User: The target is a methylated-DNA-protein-cysteine methyltransferase related protein from Bacteroidota: MDEIFKKQVWEITKLVPKGKVTSYGAIAKAVGYPNHSRHVGKAMGGCPKDVPAHRVISSSGILSVPEFQKKLEAEGIVVENFRIKDFKKLFWDPMKEL

The starting design is an 80-residue minibinder: SKRAEAKKQAAEAAAEALSELGEDPPDSLIKSYMKAANMSADEFLKVLEEDLEEVKRKKPDDPELIRGREYIIRRVRKLQ

Folding the sequences together gives this model.
């Protein structure tokens, strides 16, 4: 996987505010590759610890890894049956916010 | 019961998430969903198979959705 692409994904992910979430597809659009949401998912799998990977979720509002539930809850995000409550309200779109 | 319904909803969300990331979720991720929902592979398969039948009935013209669900079912069967 391209090292420039991975770094772009990680840098955008770092900008997601505490208490907000974004999606793989939204990050893919923001790095200029709107059809590469699966590549974003792969880039998150090896990300540095300072990248808030728990804030990147599915387009349907489902957390990406079940173990991230505690991190999301610590930020005031309610998770029920792996789904983020009020997902649309909590959604942070890098294309709109940057 | 509320607990049984919660397990069913969790299993359906897991199937959706795993299918969406699709091509190669690691076995450890599949197992993490089952563990977090307190489900055996048999319990997960029962819900996945019911979900697949409902998807076929409600969205028969969406072959990507059907294939994604079938793939996850095959993966869970291999974990048995």
């Amino acid at each position: 996987m391209d090292e420039i692409f991975k770094k772009q994904v990680w840098e955008i992910t770092k900008l997601v505010p505490k208490g907000k979430v974004t999606s793989y597809g939204a990050i893919a659009k923001a790095v200029g590759y709107p059809n590469h949401s699966r590549h974003v998912g792969k880039a998150m799998g090896g990300c540095p610890k300072d990248v808030p990977a728990h804030r990147v979720i599915s387009s349907s509002g489902i957390l990406s890894v079940p173990e991230f539930q505690k991190k999301l809850e610590a930020e005031g995000i309610v998770v029920e049956n792996f789904r983020i409550k009020d997902f649309k309200k909590l959604f942070w779109d890098p294309m709109k916010e940057l | 019961s509320k607990r049984a319904e919660a397990k069913k909803q969790a299993a359906e969300a897991a199937a959706e998430a795993l299918s969406e990331l699709g091509e190669d979720p690691p076995d450890s991720l599949i197992k993490s969903y089952m563990k977090a929902a307190n489900m055996s592979a048999d319990e997960f398969l029962k819900v996945l198979e019911e979900d697949l039948e409902e998807v076929k009935r409600k969205k028969p013209d969406d072959p990507e959705l059907i294939r994604g669900r079938e793939y996850i079912i095959r993966r869970v069967r291999k974990l048995q």

How does it sit on the target?

Model: The binder's first helix lies along target Tyr24, Ser58, Ser60, Ile62 and the loop from Asn81 to Arg83. Its second helix covers target Val65 to Glu67 and Phe82. All structures and binding effects here are computed, and none has been tested by experiment. Each trial is compared with the best design so far, called the reference.

User: What happens on changing alanine 6 to serine and alanine 10 to serine?

Model: In the first helix, Ala6 grazes target Asn81, and Ala10 rests against target Asn81 and Phe82. The pair is favored by the calculation and becomes the reference. Both new hydroxyls hydrogen-bond to Asn81, which probably outweighs the loss of a salt bridge between binder Glu23 and target Arg38.

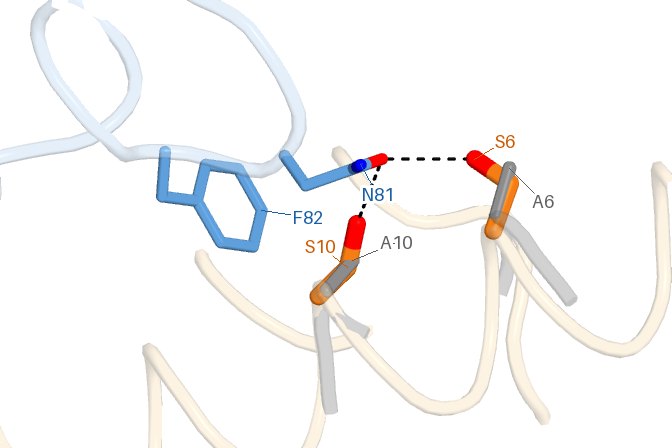
Alanines 6 and 10 to serine beside target Asn81 and Phe82, with old side chains gray, new ones orange and target residues blue. Dashes in these pictures mark polar contacts in a single prediction; only those that persist from model to model count as bonds in the text.

User: What about valine 47 to isoleucine and tyrosine 71 to histidine?

Model: These sit in the third and fourth helices, without lasting target contact. The calculation favors the mutations, so both are kept. Neither new residue engages the target, and binder Ala13 loses a contact with target Phe82, so the interface does not explain the gain.

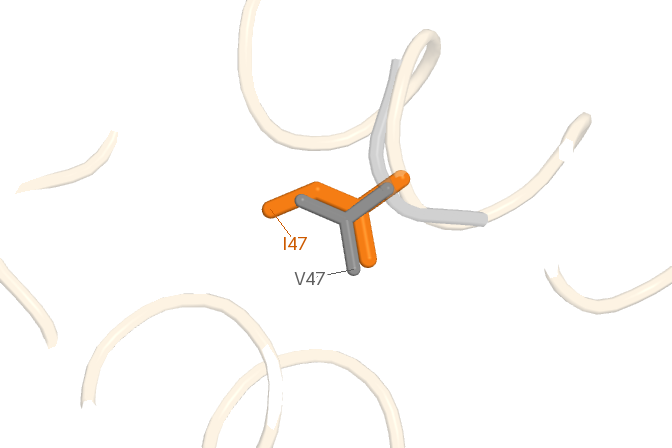
Valine 47 to isoleucine, with no target residue near enough to draw.

User: And returning serine 10 to alanine, with methionine 39 to leucine?

Model: Ser10 hydrogen-bonds to target Asn81, while Met39 lies in a loop off the interface. This trial is disfavored. Alanine still touches target Asn81 and Phe82 but cannot make that bond, a likely cost. Binder Tyr33 also loses a bond to the backbone of target Ser64.

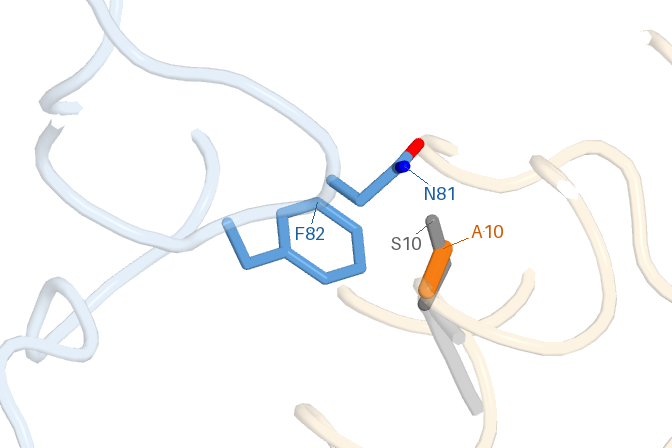
Serine 10 to alanine beside target Asn81 and Phe82.

User: How do glutamine 9 to phenylalanine and serine 10 to leucine fare?

Model: Both original residues lie against target Asn81, with Ser10 also touching target Phe82. The calculation strongly disfavors the pair. The hydrophobic replacements still pack there, but neither binder position 6 nor 10 now bonds to Asn81, suggesting that its amide needs polar partners.

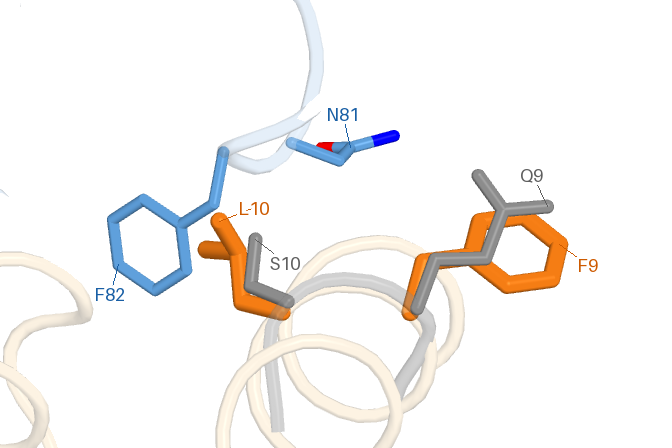
Glutamine 9 to phenylalanine and serine 10 to leucine, near target Asn81 and Phe82.

User: What of glutamate 20 to asparagine with tyrosine 33 to isoleucine?

Model: Glu20, in the first helix, touches target Ser58 and hydrogen-bonds to target Ser59. Tyr33, in the second, bonds to the target backbone at Leu63 and Ser64 and packs against target Pro66 and Phe82. The variant is strongly disfavored, and its placement is too uncertain to read contacts from. Isoleucine lacks both ring and hydroxyl, and asparagine has less reach than glutamate, so either could be responsible.

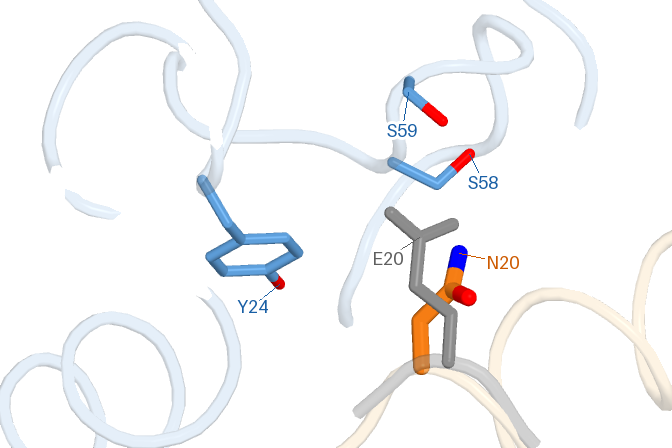
Glutamate 20 to asparagine, laid onto the reference pose, with target Tyr24, Ser58 and Ser59.

User: Suppose the mutations are alanine 13 to tyrosine and glutamate 20 to tyrosine?

Model: Ala13, in the first helix, sits against target Ile62 and Arg83, and Glu20 bonds to target Ser59. This combination is heavily disfavored. Tyr13 bonds to Arg83 and Tyr20 leans on target Tyr24, but the Ser59 bonds vanish, as does the salt bridge from binder Glu16 to Arg83. The new contacts seem a poor trade for those polar links.

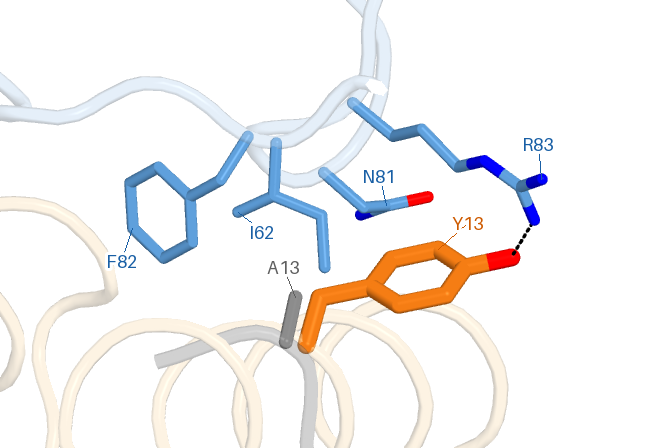
Alanine 13 to tyrosine among target Ile62, Asn81, Phe82 and Arg83.

User: What do serine 10 to glycine and alanine 37 to isoleucine do?

Model: Ser10 bonds to target Asn81, and Ala37, in the second helix, touches target Phe82. The calculation disfavors this by a wide margin. Ile37 still meets Phe82, but Gly10 hardly reaches the target, and binder Ser6 and Gln9 let go of Asn81. Glycine removes the hydroxyl and may loosen the helix, though the bulkier isoleucine could also contribute.

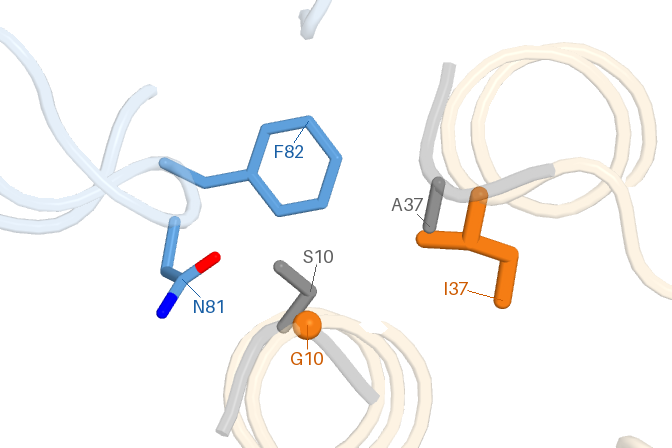
Serine 10 to glycine and alanine 37 to isoleucine, with target Asn81 and Phe82.

User: And glutamate 16 to tyrosine plus tyrosine 33 to valine?

Model: Glu16, in the first helix, contacts target Ser60 and Ile62 and pairs with target Arg83, while Tyr33 holds the target backbone. Replacing them is strongly disfavored. No reliable bound arrangement emerges, plausibly because a salt bridge and the bonds to the backbone are removed together.

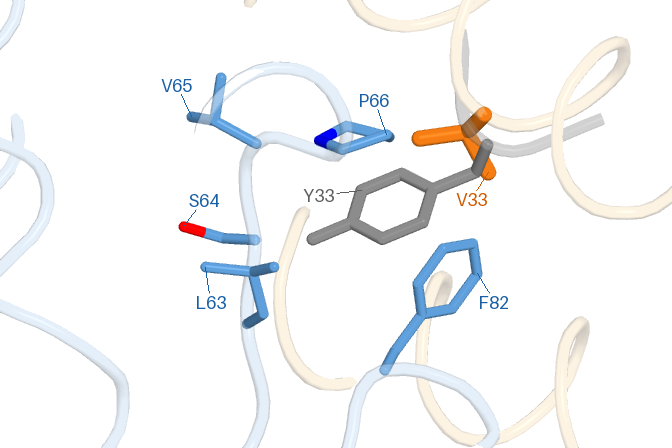
Tyrosine 33 to valine near target Leu63 to Pro66 and Phe82.

User: How about alanine 13 to tryptophan and glycine 22 to alanine?

Model: Ala13 rests on target Ile62 and Arg83, and the loop residue Gly22 brushes target Arg38. The trial is sharply disfavored. Ala22 makes no lasting contact. Trp13 reaches target Asn81 as well, but binder Glu16 loses its bridge to Arg83, perhaps crowded out by the ring.

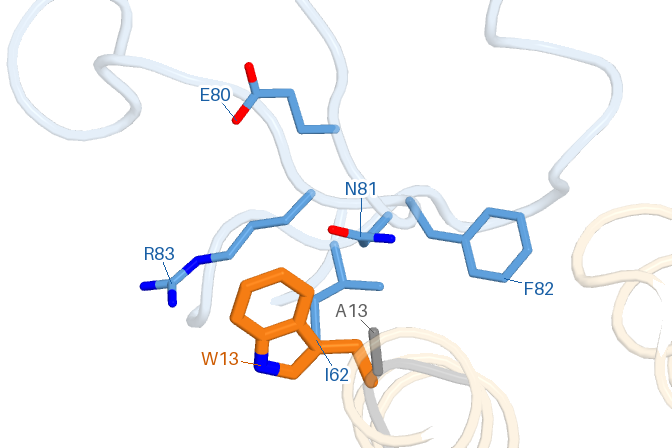
Alanine 13 to tryptophan beside target Ile62 and Glu80 to Arg83.

User: What follows from alanine 13 to phenylalanine with serine 19 to glutamate?

Model: Ala13 has those same contacts, while Ser19, farther along the helix, has no steady partner. The calculation strongly disfavors the pair. Glu19 stays free, and Phe13 adds contact with target Asn81. The bridge from binder Glu16 to target Arg83 breaks with all three aromatics, which suggests that position 13 needs to stay small.

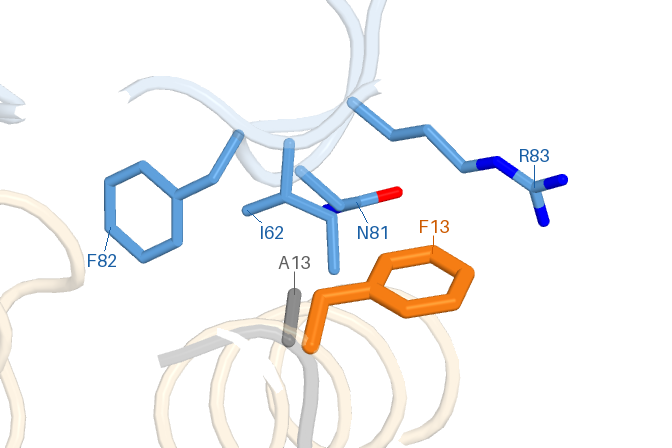
Alanine 13 to phenylalanine among target Ile62, Asn81, Phe82 and Arg83.

User: What about serine 6 to threonine and alanine 14 to leucine?

Model: Ser6 bonds to target Asn81, and Ala14, on the same helix, touches target Phe82. These mutations are heavily disfavored, leaving no dependable model of the complex. Extra bulk may fit poorly against this target loop, but the two effects cannot be separated.

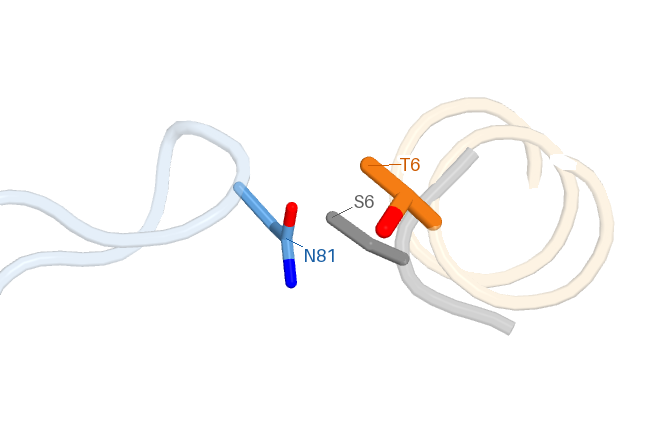
Serine 6 to threonine beside target Asn81.

User: And glutamate 12 to leucine with alanine 37 to glycine?

Model: Glu12, in the first helix, only skims target Arg83, and Ala37 packs against target Phe82. The calculation favors this variant, making it the reference. Leu12 has no steady contact and Gly37 just grazes Phe82, so the contacts offer no clear reason.

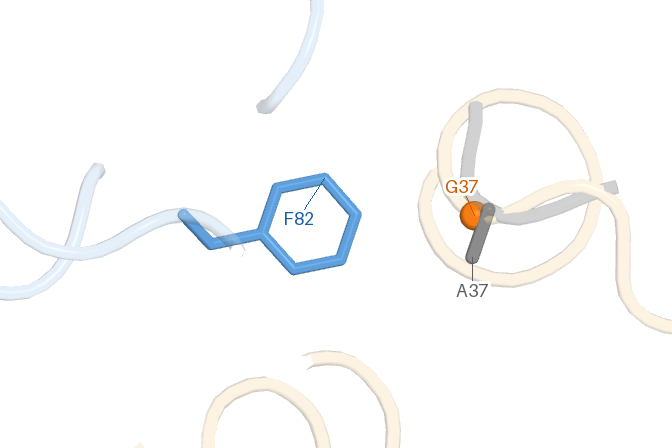
Alanine 37 to glycine beside target Phe82.

User: How do lysine 46 to alanine and glycine 68 to aspartate compare?

Model: Neither original residue, in the third and fourth helices respectively, holds the target. The pair is disfavored and is dropped. Ala46 stays off the interface, and Asp68 only brushes target Arg38. Losing the lysine might cost something within the binder, but the contacts do not settle it.

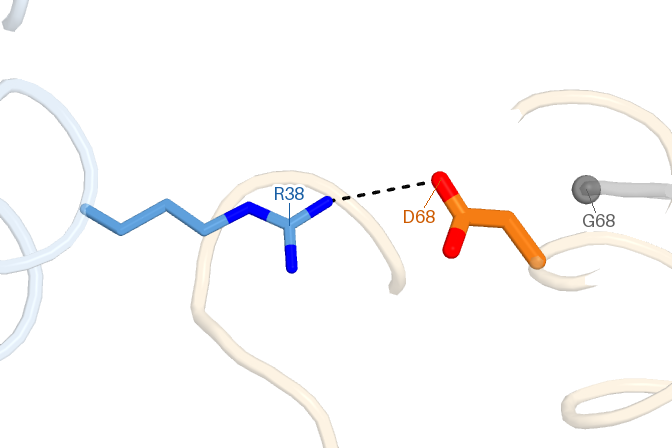
Glycine 68 to aspartate near target Arg38.

User: What if glycine 68 to aspartate comes with proline 25 to tyrosine?

Model: Pro25, in the loop after the first helix, lacks steady target contact, as does Gly68. This pairing is favored, and both mutations carry forward. Asp68 now forms a salt bridge with target Arg38, and binder Asp24 gains one with target Lys42, although binder Glu16 loses its bond to target Ser60. Tyr25 has no target partner, so it may reshape the loop in a way that lets the charges meet.

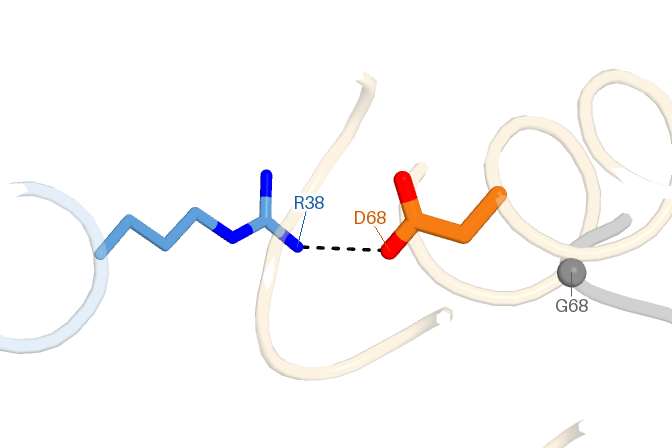
Glycine 68 to aspartate, shown with target Arg38.

User: What comes of leucine 12 to proline and glutamate 16 to glutamine?

Model: In this reference Leu12 lightly touches target Arg83, while Glu16 pairs with it and rests on target Ile62. The calculation strongly disfavors the change. Gln16 bonds to target Ser60 but lacks the charge for a salt bridge. Pro12 makes no steady contact and probably distorts the helix, so both may hurt.

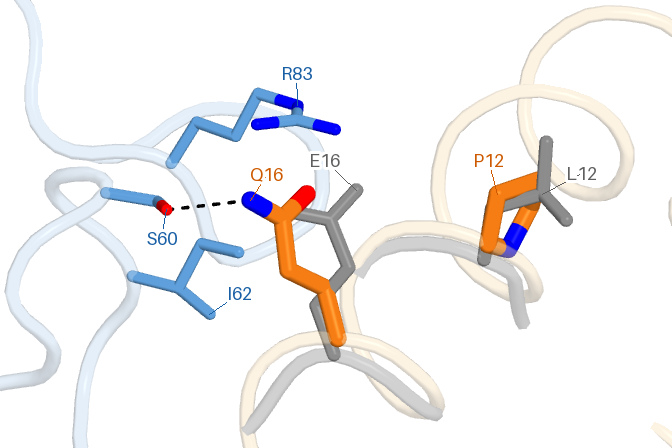
Leucine 12 to proline and glutamate 16 to glutamine, with target Ser60, Ile62 and Arg83.

User: And serine 10 to alanine together with tyrosine 33 to isoleucine?

Model: Both touch target Phe82, with Ser10 bonding to target Asn81 and Tyr33 to the target backbone. The result is strongly disfavored, and the binder cannot be placed with confidence. Losing both hydroxyls and the ring likely weakens the hold of both helices.

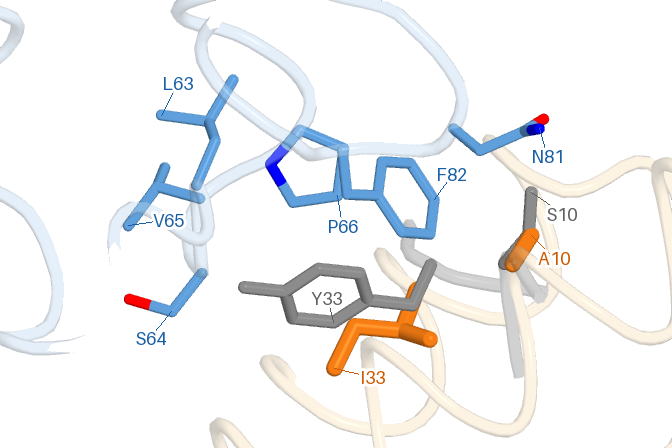
Serine 10 to alanine and tyrosine 33 to isoleucine, near target Leu63 to Pro66, Asn81 and Phe82.

User: What about glutamine 9 to glutamate and aspartate 68 to arginine?

Model: Gln9 lies against target Asn81, and Asp68 pairs with target Arg38. The calculation disfavors this trial. Glu9 keeps the packing, but Arg68 puts a positive charge beside Arg38, so repulsion is a likely contributor.

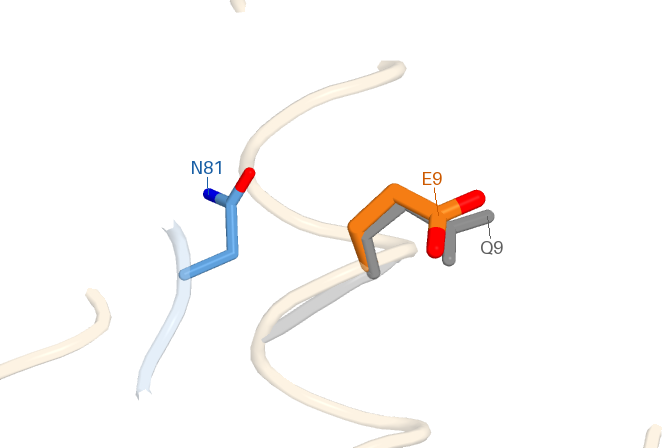
Glutamine 9 to glutamate beside target Asn81.

User: How do glycine 22 to tryptophan and aspartate 24 to tyrosine fare?

Model: In the binder loop, Gly22 grazes target Arg38 and Asp24 pairs with target Lys42. The mutations are disfavored, so the reference stands. Both rings settle against Arg38, but the Lys42 bridge is gone, along with that from binder Asp68 to Arg38. This basic patch appears to prefer acidic partners to aromatic ones.

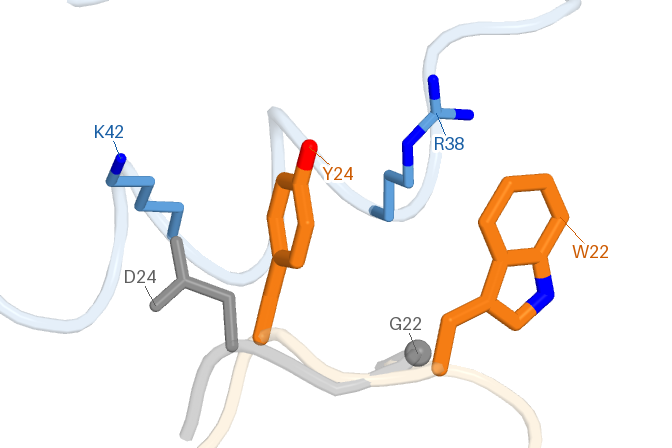
Glycine 22 to tryptophan and aspartate 24 to tyrosine, with target Arg38 and Lys42.

User: Which design comes out best overall?

Model: It is the reference that acquires Tyr25 and Asp68: SKRAESKKQSALAAAEALSELGEDYPDSLIKSYMKAGNMSADEFLKILEEDLEEVKRKKPDDPELIRDREHIIRRVRKLQ

It also carries Ser6, Ser10, Leu12, Gly37, Ile47 and His71. The calculation strongly favors it over the start, and its interface is predicted with confidence.

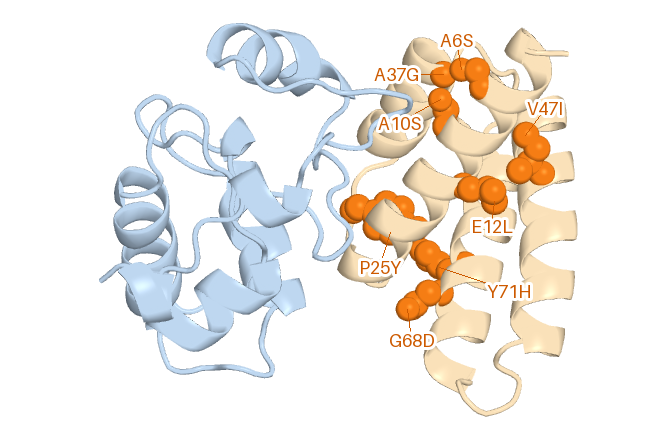
The whole final complex, with the target pale blue, the binder pale orange and side chains that differ from the start as orange spheres.

User: So what does this target want from a binder?

Model: The predictions favor small hydrogen-bonding side chains at binder positions 6 and 10, facing target Asn81, and a small residue at 13 that leaves binder Glu16 free to pair with target Arg83. They favor keeping binder Glu20 against target Ser59, and binder Tyr33, whose ring meets target Pro66 and Phe82 while its hydroxyl reaches the target backbone. Acidic residues suit the basic patch, with binder Asp24 at target Lys42 and binder Glu64 and Asp68 at target Arg38.

Because the mutations come in pairs, these individual roles are inferences. With that caution, the predictions argue against added bulk at binder positions 10, 13 and 14, aliphatic replacements for Tyr33, proline within the first helix, positive charge beside target Arg38, and trading salt bridges for aromatic packing.